User: What chemical problem does this site on a bacterial DUF1871 family protein pose for a nanobody?

Target: MHDRRTHAKRITDEIRQVLIEQWDPIGVMDDPEWPRDEYDSYIGELYRYLARGESAEFIARHLCHLEESMMGLGRLPESVRLPVARALKAIDVSPRE

Starting nanobody: EVQLVESGGGLVKPGGSLRLSCAASGFTSRIPAMAWFRQAPGKEREFVSAIRRGGKTEYVDSVKGRFTISRDNAKNSLYLQMNSLRAEDTAVYYCAAIARRPGSDEPETYWGQGTLVTVSS

This is the structural model for those sequences.
């Protein structure tokens, strides 16, 4: 029970770190006083996609969609976000045995 | 009142250069990120380049090596140096600024009205 919470928290924390360090499409994380949880509302869906084994391309398109629909940034090419998607795919989301 | 005003557009021959400027006014806090987008006739608006307050830049692949984005944080001004212009660069160019909405933690994107760049023989 505790190990499942620790596992999910680790994955959540790893996703958050990628979003802060590598995604940050609005550029706010250069400000040390900006809340580190700015992108937390997106973590649940990303966790689910990673657990389902979705491709890096799928995840990159999802990130571009969020930027357009939630942030008004217009449509970015998928290639701009593939590196972020690959960093997310590198997170070990395997279930604990 | 928040305003973004683009300037520097015009008619130029292929291979030529233009420098776009965007003056931001009325913002009550720092502007974490600024960007250029463009919209060609009959196409959707597309990303060109972005720059964060700390200096990190991003470019769409088709402009890398030809366009250089920069900003002057003291003036809240954004620039785009466009070299080796091609016909496909013809578009209305829009300045965008991403900043916190007053009284909120929520980011908001502010848009200028655009400046036309035409690359034609």
């Amino acid at each position: 029970m505790h190990d499942r919470r620790t596992h999910a928290k680790r994955i959540t924390d790893e996703i958050r770190q990628v979003l802060i360090e590598q995604w940050d499409p609005i550029g706010v994380m250069d400000d040390p006083e900006w809340p580190r949880d700015e992108y937390d509302s997106y973590i649940g869906e990303l966790y689910r996609y990673l657990a389902r084994g979705e491709s890096a391309e799928f995840i990159a398109r999802h990130l571009c969609h969020l930027e357009e629909s939630m942030m008004g940034l217009g449509r970015l090419p998928e290639s701009v976000r593939l590196p972020v998607a690959r960093a997310l795919k590198a997170i070990d989301v395997s279930p604990r045995e | 009142e928040v305003q973004l005003v683009e300037s520097g557009g015009g008619l130029v021959k292929p291979g030529g250069s233009l420098r776009l400027s965007c003056a931001a006014s009325g913002f009550t806090s720092r502007i974490p990120a600024m960007a250029w987008f463009r919209q060609a006739p009959g196409k959707e608006r597309e990303f060109v380049s972005a720059i964060r307050r700390g200096g990190k830049t991003e470019y769409v692949d088709s402009v890398k090596g030809r366009f250089t984005i920069s900003r002057d944080n003291a003036k809240n001004s954004l620039y785009l140096q466009m070299n080796s212009l091609r016909a496909e660069d013809t578009a209305v160019y829009y300045c965008a600024a991403i900043a916190r909405r007053p009284g909120s933690d929520e980011p908001e994107t502010y848009w200028g009205q655009g400046t036309l760049v035409t690359v034609s023989s």

Advisor: The site mixes hydrophobic side chains, charges and loop backbone, so a binder must cover greasy surface while satisfying nearby polar groups. All structures and binding changes here are computed, and none is confirmed by measurement. Numbering is sequential along each chain, and residues are the binder's unless marked as the target's. Each design modifies the template, the best so far.

User: Do Arg30 to Glu and Pro32 to Ile make the binder stick better?

Advisor: No, predicted binding worsens. Neither this design nor the starting one has a reliable pose, so contacts cannot explain why.

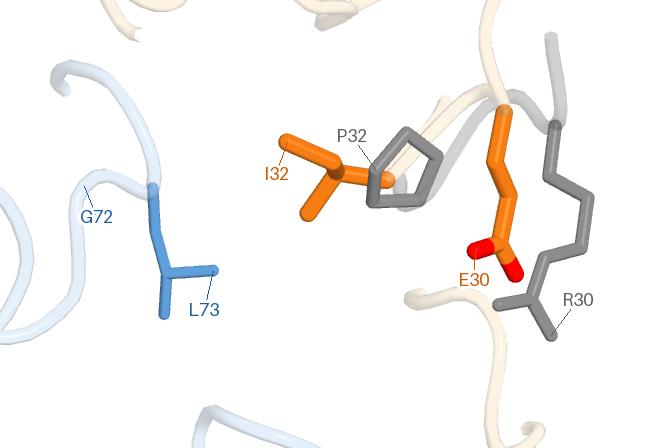
Arg30 to Glu and Pro32 to Ile, overlaid near target Gly72 and Leu73, with old side chains gray, new ones orange and target residues blue. Throughout, dashed lines are the polar contacts of just the one model drawn; some don't hold up in repeat predictions, and the text doesn't count them.

User: What do Ile98 to Met and Arg100 to Met do to the interaction?

Advisor: Nothing notable is predicted. With two flexible, nonpolar methionines in CDR3, the placement remains uncertain, and the template stays.

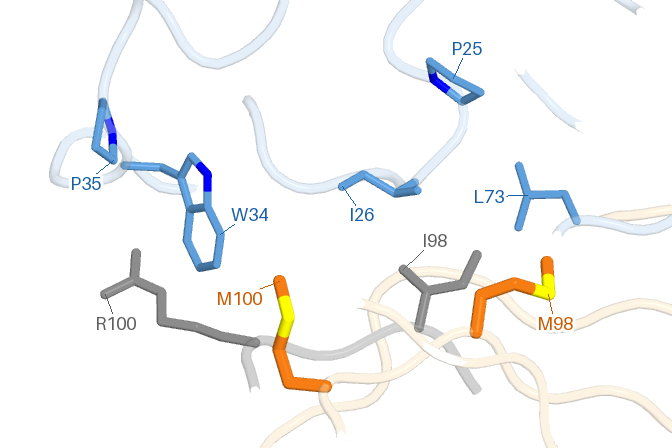
Ile98 to Met and Arg100 to Met, with target Ile26, Trp34 and Leu73.

User: Would skipping Arg52 to Ser, Ile98 to Met and Pro107 to Arg mean missing a better binder?

Advisor: No, predicted binding declines. There is still no trustworthy pose to interpret.

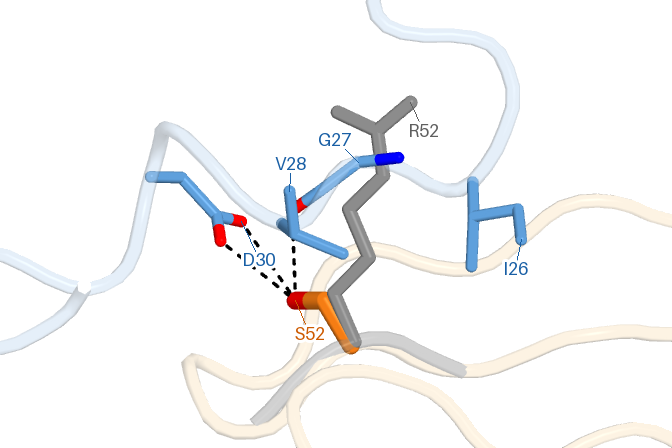
Arg52 to Ser, overlaid near target Ile26, Gly27 and Asp30.

User: If the template acquires Arg30 to Tyr, Pro32 to Ser and Arg52 to Ala, which way does binding move?

Advisor: Downward, by prediction. Two positive charges disappear, but without a settled pose the cause is unclear.

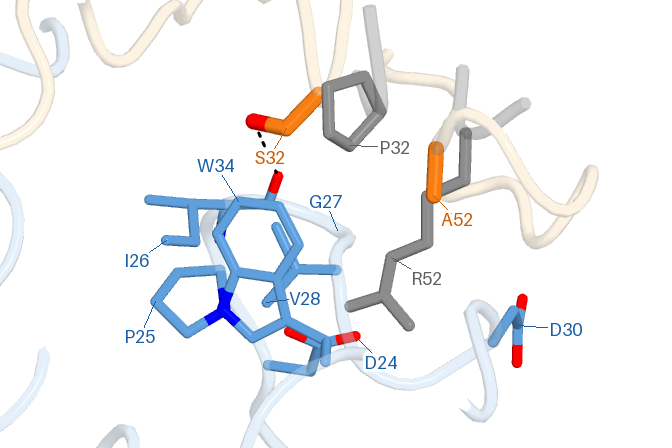
Arg52 to Ala and Pro32 to Ser, with target Asp24, Ile26 and Asp30.

User: Do Gly54 to Asn and Pro107 to Trp strengthen or weaken the complex?

Advisor: They strengthen the modelled complex, and this becomes the template. A credible pose emerges, with Asn54 in CDR2 against target Asp30 and Trp107 in CDR3 against target Ile26, Val28 and Trp34. The broad indole plausibly suits that hydrophobic patch, though either mutation could drive the gain.

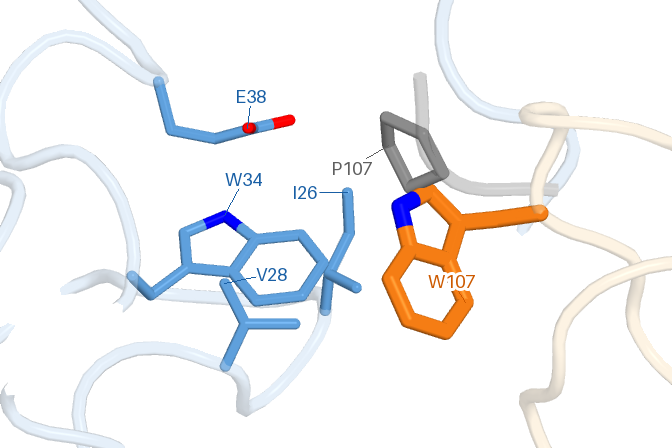
Pro107 to Trp, with target Ile26, Val28 and Trp34.

User: Do Glu58 to Asp and Arg100 to Gln raise, lower or preserve binding?

Advisor: They raise predicted binding, and both are kept. The shorter Asp58 retains the salt bridge to target Arg81 and contact with target Val80. Gln100 only grazes target Trp34, where arginine packs against it. These contacts do not readily explain the gain.

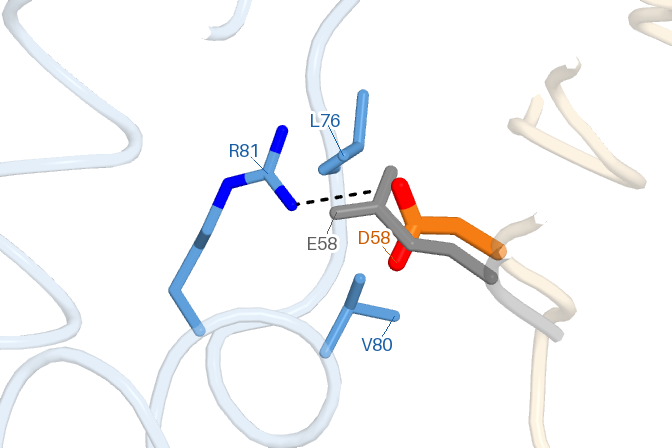
Glu58 to Asp, with target Leu76, Val80 and Arg81.

User: Does the binder stick better with Asp58 to Tyr and Ile98 to Leu?

Advisor: No, predicted binding is far worse, and the pose becomes unreliable. Tyrosine cannot form the salt bridge to target Arg81, and leucine reshapes a side chain resting on target Leu73. Either could matter.

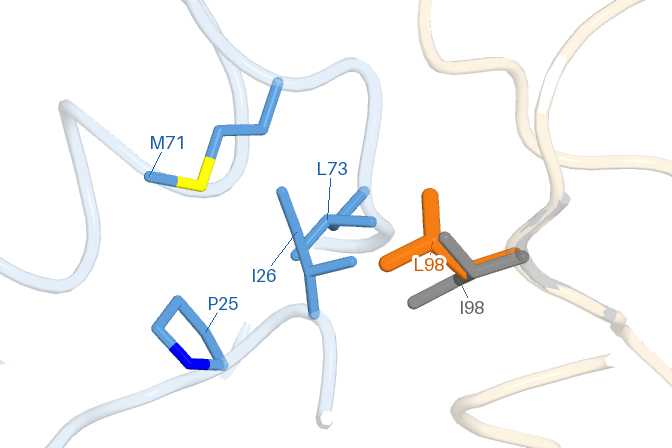
Ile98 to Leu, laid onto the earlier pose near target Ile26, Met71 and Leu73.

User: Say what Ala33 to Tyr and Ile98 to Val do to the interaction.

Advisor: They loosen it in the prediction. Tyr33 packs against target Pro25, Ile26 and Leu73, where alanine just brushes the first two, and Val98 still meets target Leu73. The added contact leaves the decline unexplained.

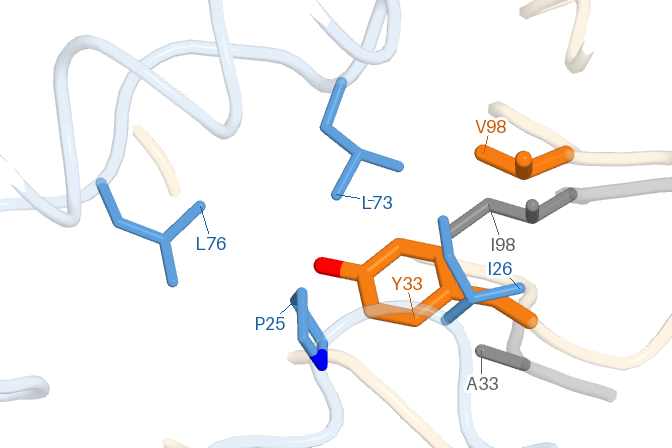
Ala33 to Tyr and Ile98 to Val, with target Pro25, Ile26 and Leu73.

User: Would I miss a better binder by dropping Arg52 to Ile with Thr109 to Leu?

Advisor: No, expected binding falls sharply, with no dependable pose. In the template, Arg52 hydrogen-bonds to the backbone of target Trp23 and Asp24, and Thr109 to that of target Gly72. Hydrocarbon side chains cannot replace those bonds, which may explain the loss.

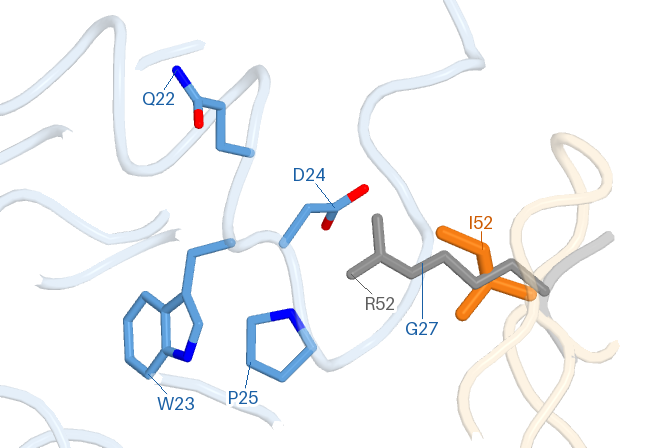
Arg52 to Ile, laid onto the earlier pose near target Trp23 and Asp24.

User: Where would binding move with Ala33 to Tyr, Lys56 to Arg and Thr109 to Ser?

Advisor: Far upward, by prediction, and all three join the template. Tyr33 covers target Ile26, Met71 and Leu73. Lys56 only skims target Glu21 and Gln22, whereas Arg56 hydrogen-bonds to the backbone of target Trp23 and Asp24, while Arg52 shifts to that of target Pro25. Ser109 trades the bond to target Gly72 for contact with target Leu73, which framework Phe37 now meets too. Better hydrophobic coverage and arginine's several hydrogen-bond donors may both contribute.

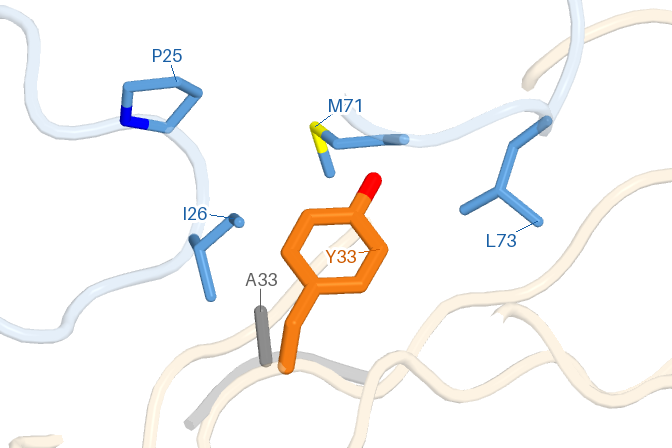
Ala33 to Tyr, with target Ile26, Met71 and Leu73.

User: Is the complex stronger or weaker with Arg30 to Tyr and Trp107 to Phe?

Advisor: Neither, as modelled, so the template stays. Position 30 loses its salt bridge to target Asp31, and Phe107 keeps target Val28 and Trp34 but loses target Ile26. That bridge seems dispensable, and a smaller aromatic ring adequate.

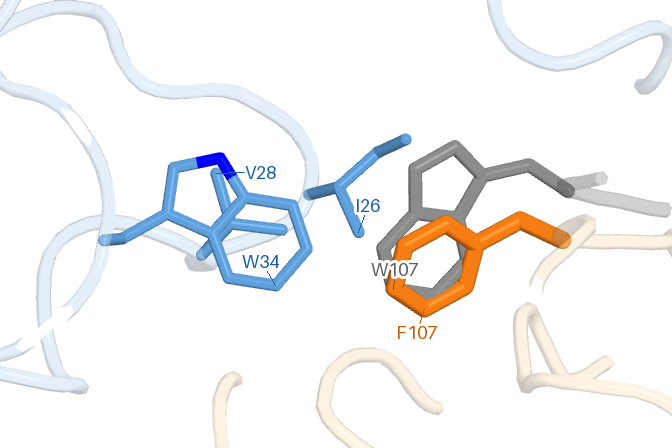
Trp107 to Phe, with target Ile26, Val28 and Trp34.

User: Is binding raised, lowered or preserved by Tyr33 to Phe and Trp107 to Arg?

Advisor: Predicted binding is greatly lowered. Phe33 keeps tyrosine's partners, while Arg107 gives up target Val28 and Trp34 and gains a salt bridge to target Glu38. That charge pair probably cannot repay the lost aromatic packing, though neither mutation is tested alone.

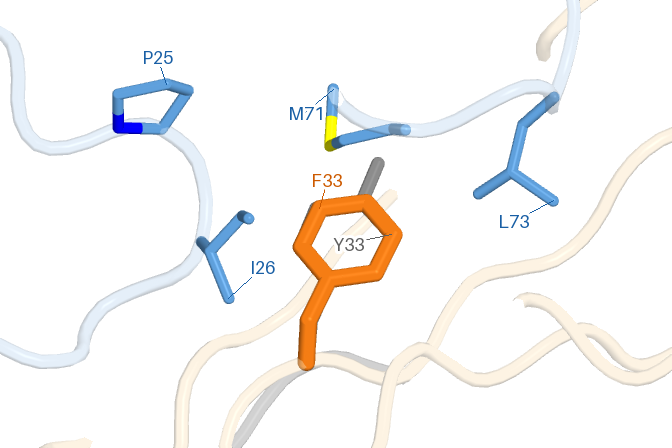
Tyr33 to Phe, with target Ile26, Met71 and Leu73.

User: Do Pro32 to Ile and Ile98 to Val improve the binder's grip?

Advisor: No, computed binding worsens. Position 32 still touches target Ile26, but Val98 and Tyr33 both lose it, and Trp107 loses target Val28. Removing the rigid proline may unsettle CDR1 and the packing around it.

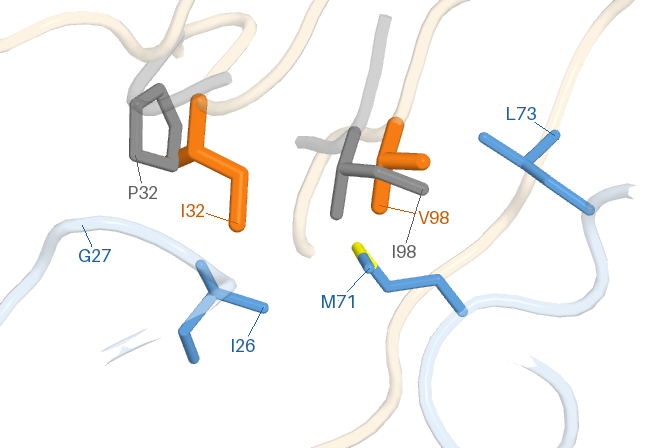
Pro32 to Ile and Ile98 to Val, with target Ile26, Met71 and Leu73.

User: How do Ala96 to Leu and Trp107 to Lys affect the interaction?

Advisor: They are predicted to loosen it greatly. Position 96 has only glancing contact either way. Lys107 pairs with target Glu38 but loses target Val28, while Tyr33 loses target Met71 and Phe37 loses target Leu73. Again, a cation seems a poor substitute for the ring.

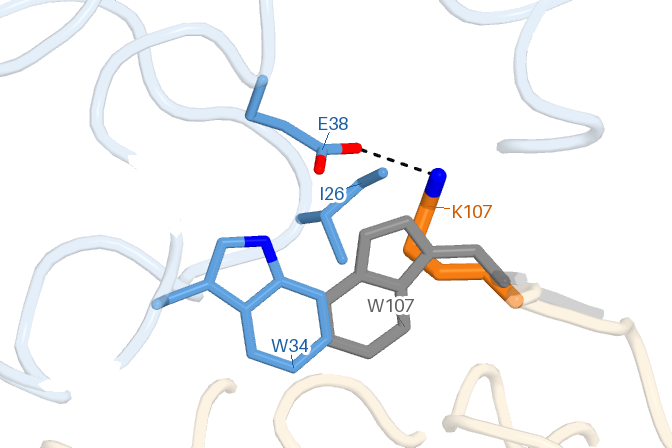
Trp107 to Lys, overlaid near target Ile26, Trp34 and Glu38.

User: If I leave out Arg30 to Asn with Arg56 to Ile, do I miss a better binder?

Advisor: No, modelled binding declines. The salt bridge from position 30 to target Asp31 goes, as do the bonds from position 56 to target Trp23 and Asp24, although Arg52 takes those over. Since an earlier design tolerates losing the bridge, position 56 is the likelier cause.

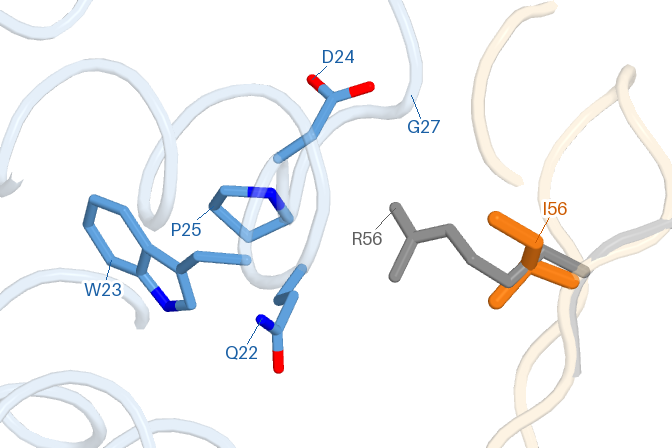
Arg56 to Ile, with target Gln22, Trp23 and Asp24.

User: Suppose the template gains Arg52 to Ile and Ser109 to Tyr. Which way does binding go?

Advisor: Steeply downward in the prediction, with no convincing pose. Isoleucine cannot reproduce arginine's hydrogen bond to the backbone of target Pro25, and tyrosine may crowd the spot where serine meets target Leu73.

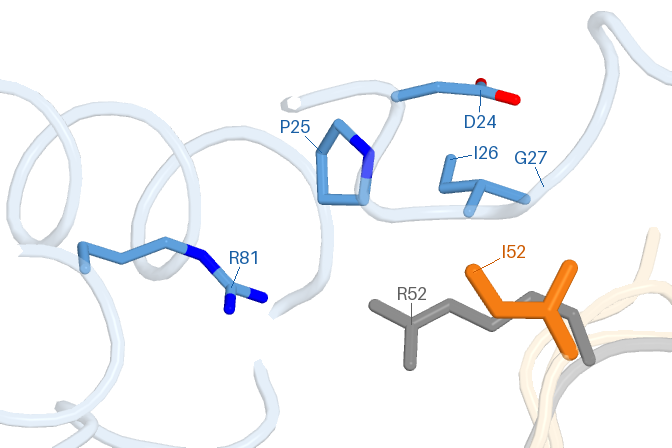
Arg52 to Ile, laid onto the earlier pose near target Pro25, Gly27 and Arg81.

User: Do Tyr33 to Met and Ile98 to Val strengthen or weaken the complex?

Advisor: They are predicted to do neither, so the template stays. Both positions lose target Ile26 but still cover target Met71 and Leu73, which suggests that other nonpolar side chains can serve on this patch.

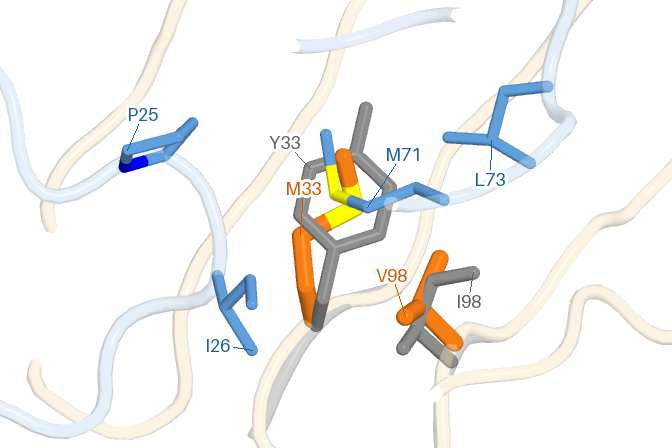
Tyr33 to Met and Ile98 to Val, with target Ile26, Met71 and Leu73.

User: Indicate whether Ile31 to Lys and Asp105 to Arg raise, lower or preserve binding.

Advisor: They raise predicted binding, and both are carried forward. Neither position steadily touches the target before or after, so direct contacts do not explain it. Elsewhere, Arg52 switches its backbone bonding from target Pro25 to target Trp23 and Asp24. The added positive charge might attract the target's acidic residues from a distance.

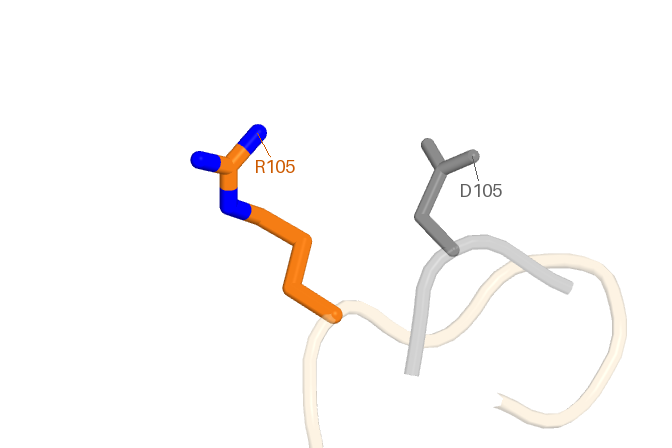
Asp105 to Arg, with no target residue close enough to draw.

User: Which design is best overall?

Advisor: This latest template, predicted to bind far better than the start. It carries Lys31, Tyr33, Asn54, Arg56, Asp58, Gln100, Arg105, Trp107 and Ser109.

Final sequence: EVQLVESGGGLVKPGGSLRLSCAASGFTSRKPYMAWFRQAPGKEREFVSAIRRNGRTDYVDSVKGRFTISRDNAKNSLYLQMNSLRAEDTAVYYCAAIAQRPGSREWESYWGQGTLVTVSS

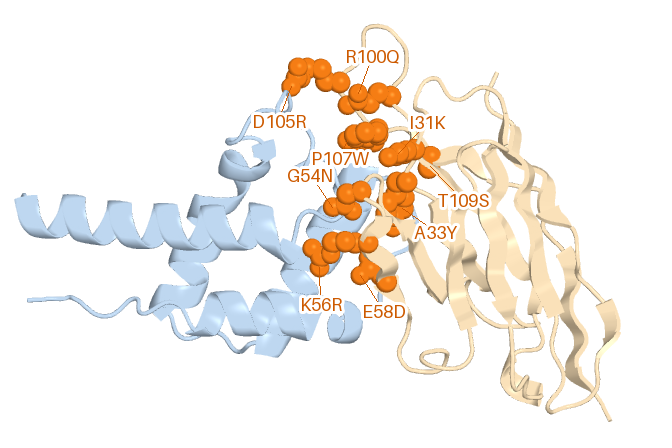
The final complex, with the target pale blue, the binder pale orange and side chains changed from the start as orange spheres.

User: What does this target want from a binder?

Advisor: Every design changes several residues, so single-position lessons are inferences. The predictions favor an aromatic ring at 107 over target Ile26, Val28 and Trp34, and nonpolar side chains at 33 and 98 over target Met71 and Leu73. Framework Phe37, Phe47 and Trp111 extend that cover across target Leu73, Leu76 and Pro77.

They also favor arginines at 52 and 56 bonding to target backbone, Asn54 beside target Gly27 and Asp30, an acid at 58 facing target Arg81, and a small hydroxyl side chain at 109 near target Gly72. Positive charge at 31 and 105 may help. They disfavor designs with a cation at 107, isoleucine at 32, 52 or 56, tyrosine at 58, or bulk at 109.